User: The target is a bacterial TumE family toxin-antitoxin protein.

Target sequence: MKNWARCGMLIDLIEQYSAIVQSWTVTNFDREGEDFRLKAQIIFVDGSQLRIRQMVIDGRLLKYAYQWQTQEGDLIIRWDNATHWPEVATFPHHKHVARNQDVTVMPSRGAELALVLEEIALSIKIPPDTHRDEF

Starting minibinder: MSKKNKKLEKKLKKLAKKYNIELFITDRAYFLDAPDENDPDEAGITIRKYKDGARVVIEDPPLIDYEFSSLSSAFKFAMEVIEKHEKKKAARR

Folding the sequences together gives this model.
Amino acid sequence: MKNWARCGMLIDLIEQYSAIVQSWTVTNFDREGEDFRLKAQIIFVDGSQLRIRQMVIDGRLLKYAYQWQTQEGDLIIRWDNATHWPEVATFPHHKHVARNQDVTVMPSRGAELALVLEEIALSIKIPPDTHRDEF
Amino acid sequence: MSKKNKKLEKKLKKLAKKYNIELFITDRAYFLDAPDENDPDEAGITIRKYKDGARVVIEDPPLIDYEFSSLSSAFKFAMEVIEKHEKKKAARR
């Protein structure tokens, strides 16, 4: 399997969510065989940022951290699989959600970046239902 | 694997546990991952084994790759890097 496909998967996802993406960068990509580490950043149209970190060993995603933060760098949501939260039902997957200066650890739908982008997209903008306005 | 390298591997495991660093071991490499909820850019470290040496890859911007003629030298270097970084983190907080 060619490792260039891993960057292509990220690019395809970014294109799918192009309506909310202002810019993006792959900051680090280190590959040997079927092992790689990836760091990337997406800047959204509202100025917020998603910092993406992945570690793949033997072609399998073993570690990830996705941190959505304001333009100023304040945490909004962080999705990761660090093994520090065994009480969470989706262990090791969890998310840190910032609310009113508190951070709460909650269940997470896992490592799929597409699900993370879906969650961000819903939060940034309400999907239009323009046909409902016609009656 | 040599007796010296087994001892250094045990030290690496202890150091990783001390700083809450996740360590993955394969026949090819040691992967260290230090997630920090306060620093999304926290660097990872990879110690790669080769027949005639080893490499330590540090995933700080920029990504830096250090070559060593032995695995034991790579272990020692990686552990020094970890200690230095953890000291800096403690001093900044």
């Amino acid at each position: 399997m060619k490792n260039w496909a891993r960057c292509g998967m990220l690019i395809d996802l970014i294109e799918q969510y192009s309506a909310i993406v202002q810019s993006w960068t792959v900051t680090n990509f280190d590959r040997e065989g079927e092992d790689f580490r990836l760091k990337a950043q997406i800047i959204f149209v509202d100025g917020s940022q998603l910092r993406i970190r992945q570690m793949v060993i033997d072609g399998r995603l073993l570690k990830y951290a996705y941190q959505w933060q304001t333009q100023e760098g304040d945490l909004i949501i962080r999705w990761d699989n660090a093994t520090h939260w065994p009480e969470v039902a989706t262990f090791p997957h969890h998310k840190h959600v910032a609310r009113n200066q508190d951070v709460t650890v909650m269940p997470s739908r896992g490592a799929e970046l597409a699900l993370v982008l879906e969650e961000i997209a819903l939060s940034i903008k309400i999907p239009p239902d323009t046909h409902r306005d016609e009656f | 694997m040599s007796k010296k390298n087994k001892k250094l591997e045990k030290k690496l495991k202890k150091l990783a546990k001390k700083y809450n660093i996740e360590l993955f071991i394969t026949d090819r490499a040691y992967f260290l991952d230090a997630p920090d909820e306060n620093d999304p850019d926290e660097a990872g470290i990879t110690i790669r084994k080769y027949k005639d040496g080893a490499r330590v890859v540090i995933e700080d911007p920029p990504l830096i790759d250090y070559e060593f003629s032995s695995l034991s030298s790579a272990f020692k270097f990686a552990m020094e890097v970890i200690e230095k970084h953890e000291k800096k983190k403690a001093a900044r907080r």

Model: All structures and outcomes here are computed predictions, not measurements.

User: Binder Val57, on the fourth strand, grazes target Asp30. Does Val57Ala reduce affinity?

Model: No, predicted affinity seems steady. Alanine also grazes Asp30, suggesting the larger side chain adds little. The starting design remains the running best.

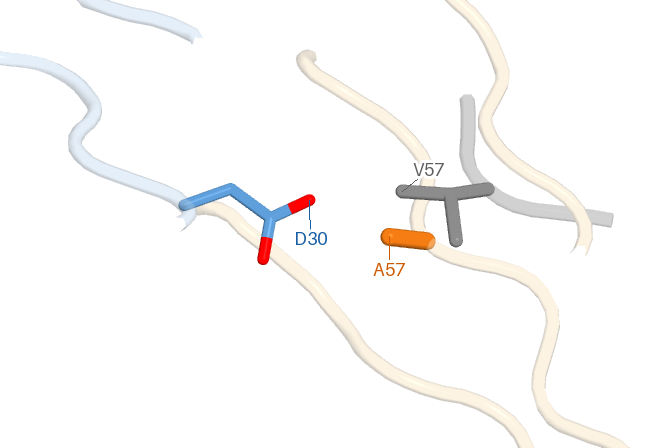
Val57Ala beside target Asp30, with the old side chain gray, the new one orange and target residues blue. These views use one predicted model apiece and draw its polar contacts as dashes; the text counts only contacts that most of the models share.

User: On that strand, binder Glu59 salt-bridges target Arg37 but lies near the target's negative Asp30. Should Glu59Gln bind worse than the running best?

Model: No, it is predicted to bind better and becomes the running best. Glutamine hydrogen-bonds to target Asn28 and Arg37. A neutral amide probably relieves repulsion from Asp30 while staying polar.

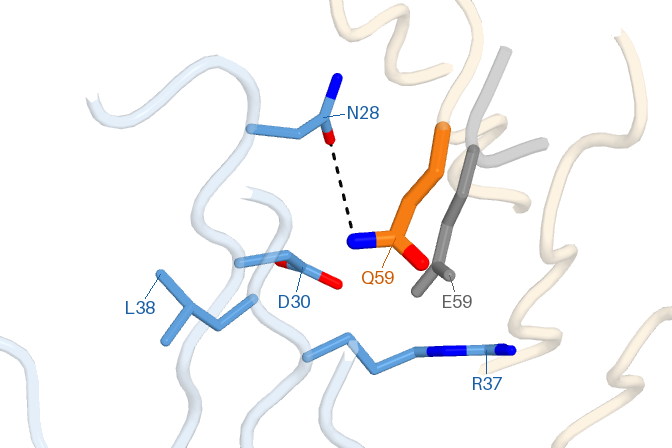
Glu59Gln with target Asn28, Asp30 and Arg37.

User: Binder Phe31, on the second strand, rests against target Asp35, Met55 and Ile57. Is Phe31Asp an upgrade?

Model: No, a predicted downgrade. Aspartate salt-bridges target Arg37 and touches Met55, but loses Ile57. The charge pair apparently cannot replace a ring covering hydrophobic surface.

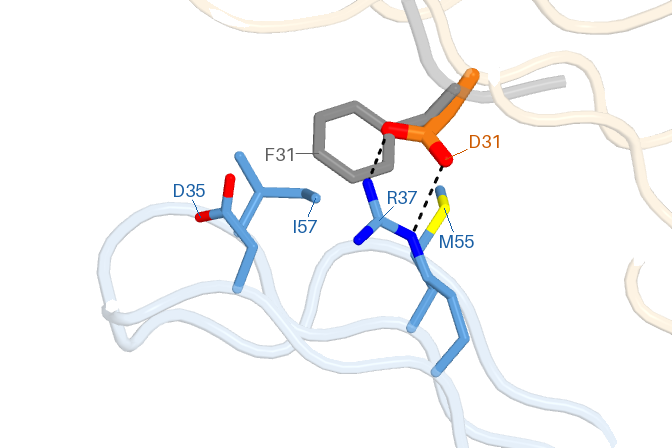
Phe31Asp with target Asp35, Arg37, Met55 and Ile57.

User: Binder Ala34 has a backbone hydrogen bond with target Arg53. In a loop, binder Asp60 has one with target Asn28, which Pro62 brushes. Do Ala34Ile, Asp60Gly and Pro62Gly together reduce affinity?

Model: No, predicted affinity rises, making this the running best. Ile34 has no lasting contact, Gly62 still brushes Asn28, and Gly60 makes backbone bonds with target Asn28 and Lys39. Glycines may let the loop settle, though no mutation can be credited alone.

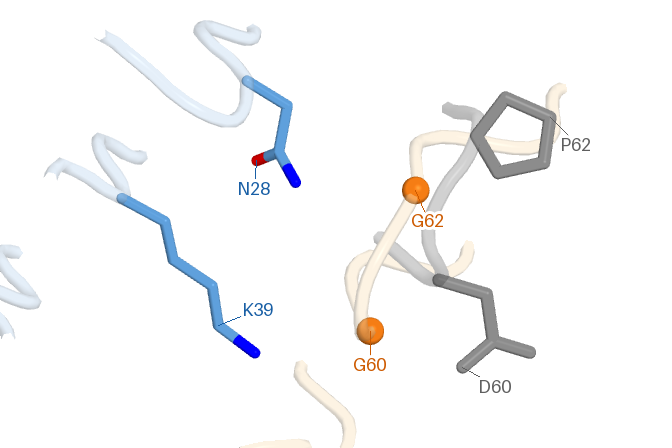
Asp60Gly and Pro62Gly with target Asn28 and Lys39.

User: Binder Glu22, on the first strand, salt-bridges target Lys63, and Gly60 makes those backbone bonds. Should Glu22His with Gly60Asp bind worse?

Model: Yes, worse than the running best, by prediction. His22 only skims Lys63, and Asp60 loses both bonds. Either loss could be responsible.

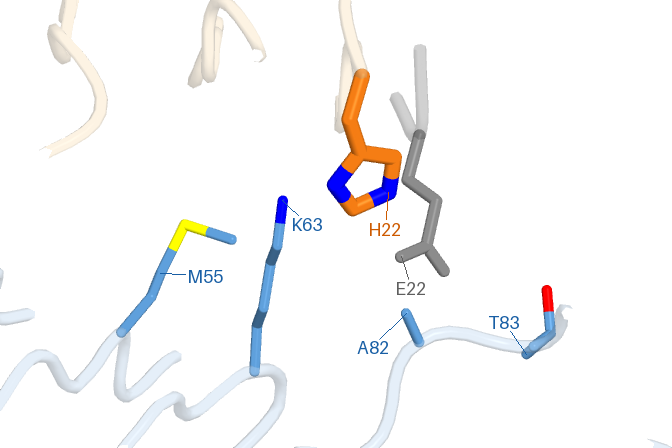
Glu22His with target Met55, Lys63, Ala82 and Thr83.

User: Binder Glu37 has no stable contact, Arg48 pairs with target Asp30 and Glu32, and Gln59 touches target Asn28, Arg37 and Lys39. Is Glu37Ala with Arg48Glu and Gln59Arg an upgrade?

Model: No, a large predicted downgrade, with no reliable placement on the target. Charge repulsion is plausible, since Glu48 would face acidic residues and Arg59 basic ones.

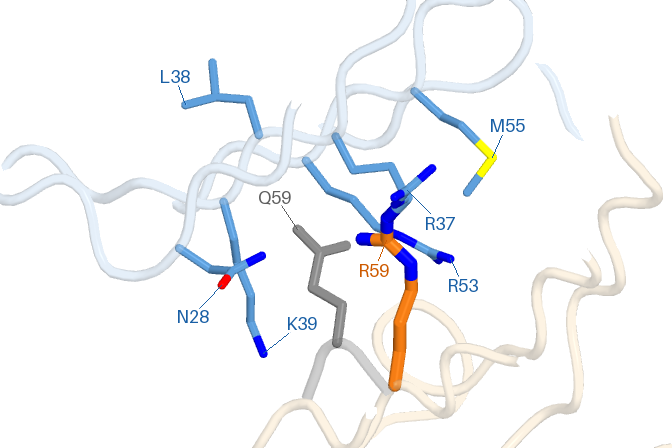
Gln59Arg with target Asn28, Arg37 and Lys39.

User: Binder Arg28, in a loop, salt-bridges target Asp35 and Asp58, while Gln59 hydrogen-bonds to target Asn28. Do Arg28Tyr and Gln59Glu reduce affinity?

Model: Yes, predicted affinity falls sharply. Tyr28 hydrogen-bonds to both aspartates, and Glu59 salt-bridges target Arg37, Lys39 and Arg53 but loses Asn28. Glutamate also trailed glutamine earlier, though losing Arg28's charge may contribute.

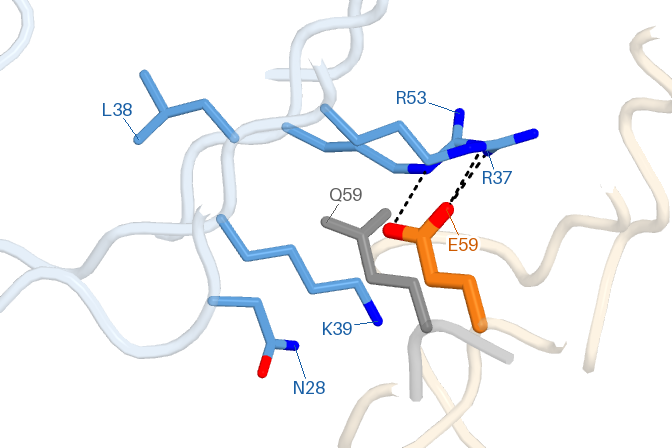
Gln59Glu with target Asn28, Arg37, Lys39 and Arg53.

User: Binder Tyr50, on the third strand, hydrogen-bonds to target Glu32, and Gly60 bonds with target Asn28 and Lys39. Should Tyr50Leu with Gly60Ser bind worse?

Model: Yes, it is expected to bind worse. Leu50, lacking a hydroxyl, loses Glu32, and Ser60 merely grazes Lys39. The loop may need glycine's backbone freedom, but either mutation could matter.

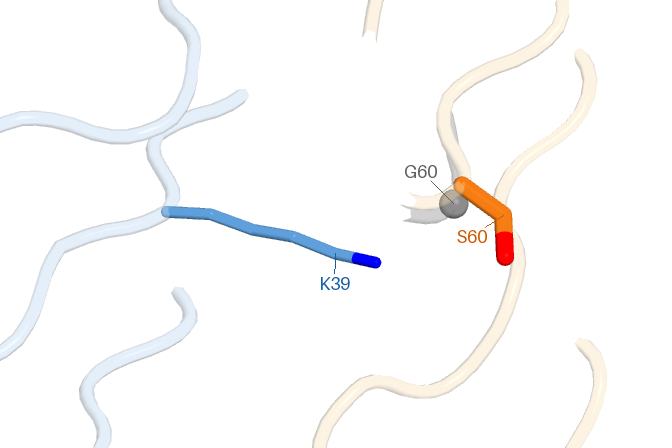
Gly60Ser beside target Lys39.

User: Binder Asp41, in a loop, salt-bridges target Arg51, and Gly44 brushes target Arg37. Is Asp41Trp with Gly44Ala an upgrade?

Model: No, a steep downgrade in the predictions. Trp41 lies against target Thr27 and Arg51, and Ala44 against Arg37. The added packing probably cannot repay the lost charge pair, or the bulk crowds the site.

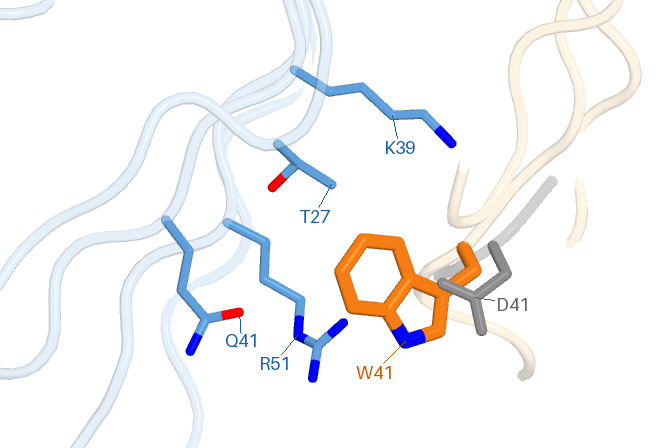
Asp41Trp with target Thr27, Lys39, Gln41 and Arg51.

User: Binder Phe31 covers target Asp35, Met55 and Ile57, Leu32 has a backbone bond with target Arg37, and Tyr50 bonds to target Glu32. Do Phe31Leu, Leu32Met and Tyr50Leu reduce affinity?

Model: Yes, modelled affinity decreases. Met32 keeps the backbone bond, but Leu31 loses Asp35 and Leu50 again loses Glu32. Either missing aromatic side chain could explain it.

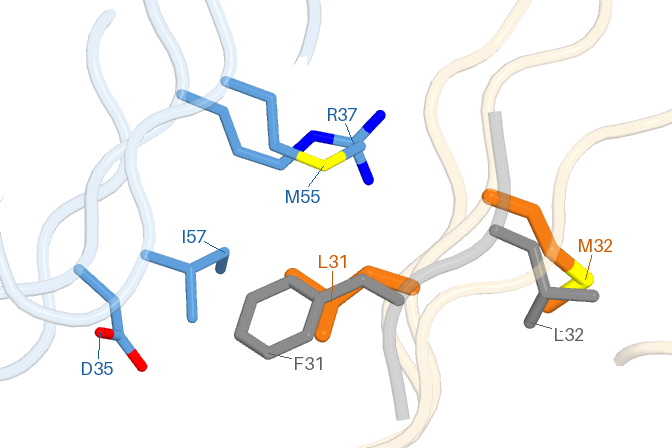
Phe31Leu and Leu32Met with target Asp35, Arg37, Met55 and Ile57.

User: Should Phe31Ser alone, removing the binder's ring from target Met55 and Ile57, bind worse?

Model: Yes, far worse by prediction, with no dependable binding pose. Small, polar serine presumably leaves that hydrophobic patch uncovered, without the salt bridge aspartate offered.

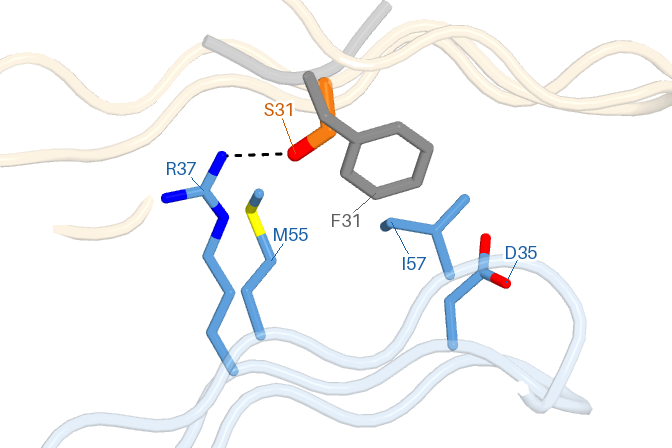
Phe31Ser with target Asp35, Arg37, Met55 and Ile57.

User: Binder Gln59 hydrogen-bonds to target Asn28, Pro61 skims target Thr27 and Asn28, and Ile64 has no steady partner. Is Gln59Met with Pro61Ile and Ile64Arg an upgrade?

Model: No, a computed downgrade. Met59 packs more widely, reaching target Phe29 and Asp30, but loses the hydrogen bond. Ile61 grazes Asn28, and Arg64 finds no partner. Binder Gly60 also loses its Asn28 bond, so weakened polar anchoring may be the cause.

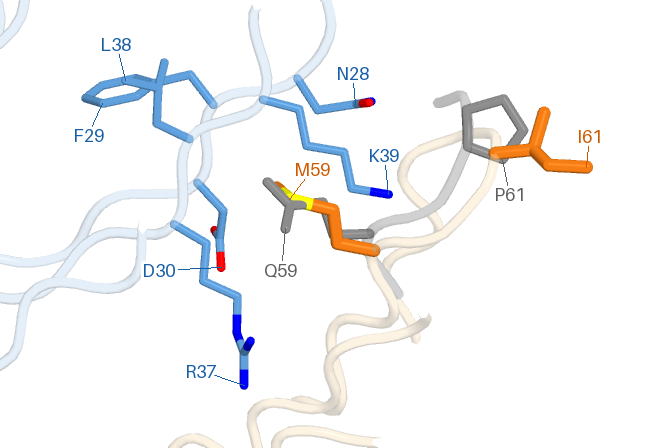
Gln59Met and Pro61Ile with target Asn28, Phe29, Asp30, Arg37 and Lys39.

User: Binder Phe31 sits on target Met55 and Ile57, and Ile45 has a backbone bond with target Arg37. Do Phe31Met and Ile45Glu reduce affinity?

Model: Yes, predicted affinity drops greatly, and the pose is uncertain. Flexible methionine may substitute poorly for a flat ring, or glutamate may unsettle the third strand.

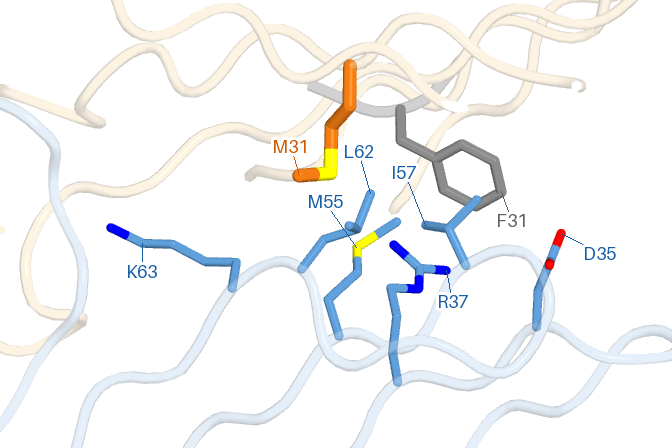
Phe31Met with target Asp35, Arg37, Met55 and Ile57.

User: Binder Gly62 lightly touches target Asn28. Should Gly62Tyr bind worse?

Model: No, it is predicted to bind about the same, so the running best stands. Tyrosine also just brushes Asn28, suggesting this loop position has room but little to grip.

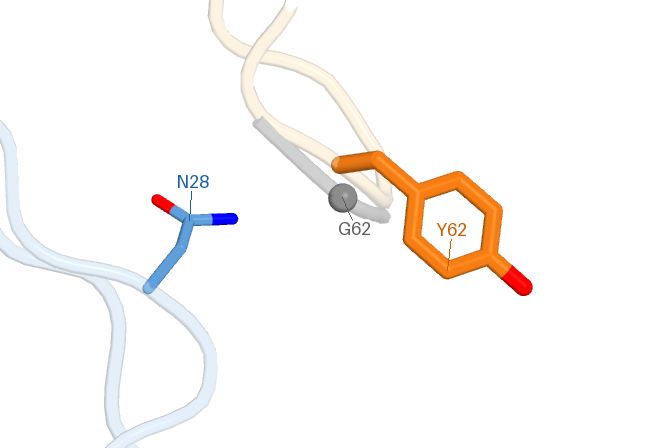
Gly62Tyr beside target Asn28.

User: Binder Glu22 pairs with target Lys63, Arg28 pairs with target Asp35 and Asp58, and Val57 touches target Asp30. Is Glu22Tyr with Arg28Leu and Val57Lys an upgrade?

Model: No, a major predicted downgrade. Tyr22 hydrogen-bonds to the backbone of target Asn81 and Ala82, and Lys57 salt-bridges target Asp30 and Glu32. However, Leu28 loses its partners, and binder Arg48 and Tyr50 lose their bonds to Asp30 and Glu32, respectively. The new contacts probably cannot offset the lost ones.

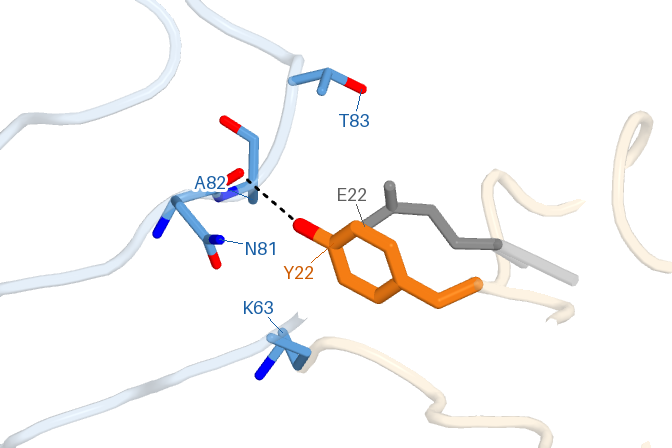
Glu22Tyr with target Lys63, Asn81, Ala82 and Thr83.

User: Binder loop residue Pro35 has no lasting contact, while Glu42 salt-bridges target Arg53 and Arg78 and has a backbone bond with target Lys39. Do Pro35Val and Glu42Gly reduce affinity?

Model: No, predicted affinity increases, and this candidate becomes the running best. Val35 finds no steady partner, and Gly42 keeps only the backbone bond. Binder Pro40 gains a backbone bond with target Arg78, Asp41 packs against target Lys39, and Asp33 against target Lys63. The loop may fit better, though the contacts do not clearly explain why this outweighs the lost salt bridges.

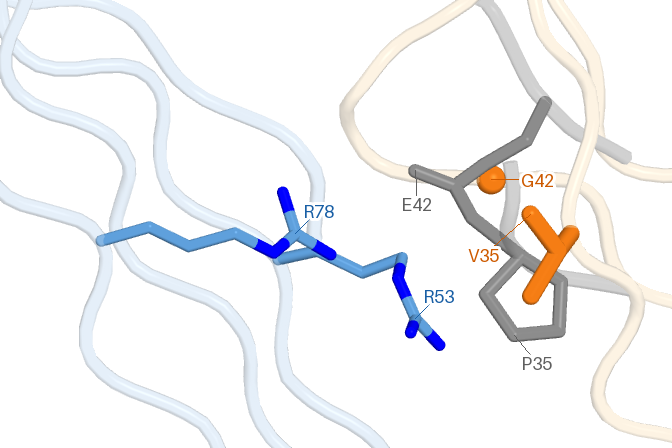
Glu42Gly and Pro35Val with target Arg53 and Arg78.

User: Which design is best overall, and what does this target want?

Model: That candidate is best, with a confidently modelled interface and far better predicted binding than the start. It carries Ala34Ile, Pro35Val, Glu42Gly, Glu59Gln, Asp60Gly and Pro62Gly.

Its sequence: MSKKNKKLEKKLKKLAKKYNIELFITDRAYFLDIVDENDPDGAGITIRKYKDGARVVIQGPGLIDYEFSSLSSAFKFAMEVIEKHEKKKAARR

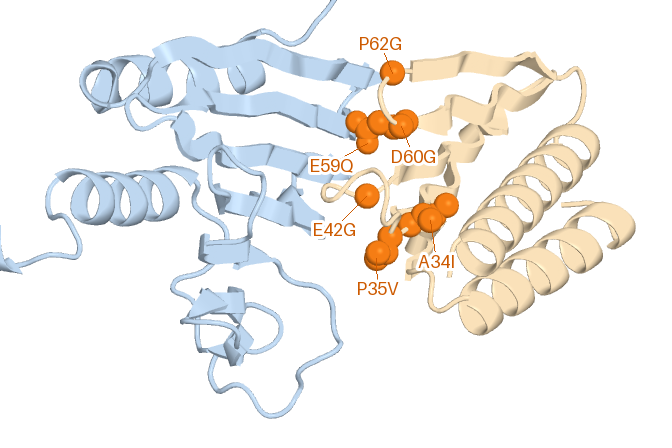
The whole final complex, target pale blue and binder pale orange, with side chains that differ from the start as orange spheres.

The predictions favor an aromatic ring at binder position 31, covering target Met55 and Ile57 alongside binder Phe24, and a neutral amide at 59 to bond with target Asn28. Binder glycines at 42 and 60 appear to suit backbone bonding with target Lys39, while binder positions 57 and 62 tolerate some change in size.

Mostly on evidence from combined mutations, they also favor keeping polar partners matched: binder Glu22 with target Lys63, binder Asp41 with target Arg51, binder Arg28 with target Asp58, and binder Arg48 and Tyr50 with target Glu32. They disfavor replacing the binder's Phe31, charging its position 59, adding a side chain at its position 60, or trading these polar pairs for hydrophobic bulk.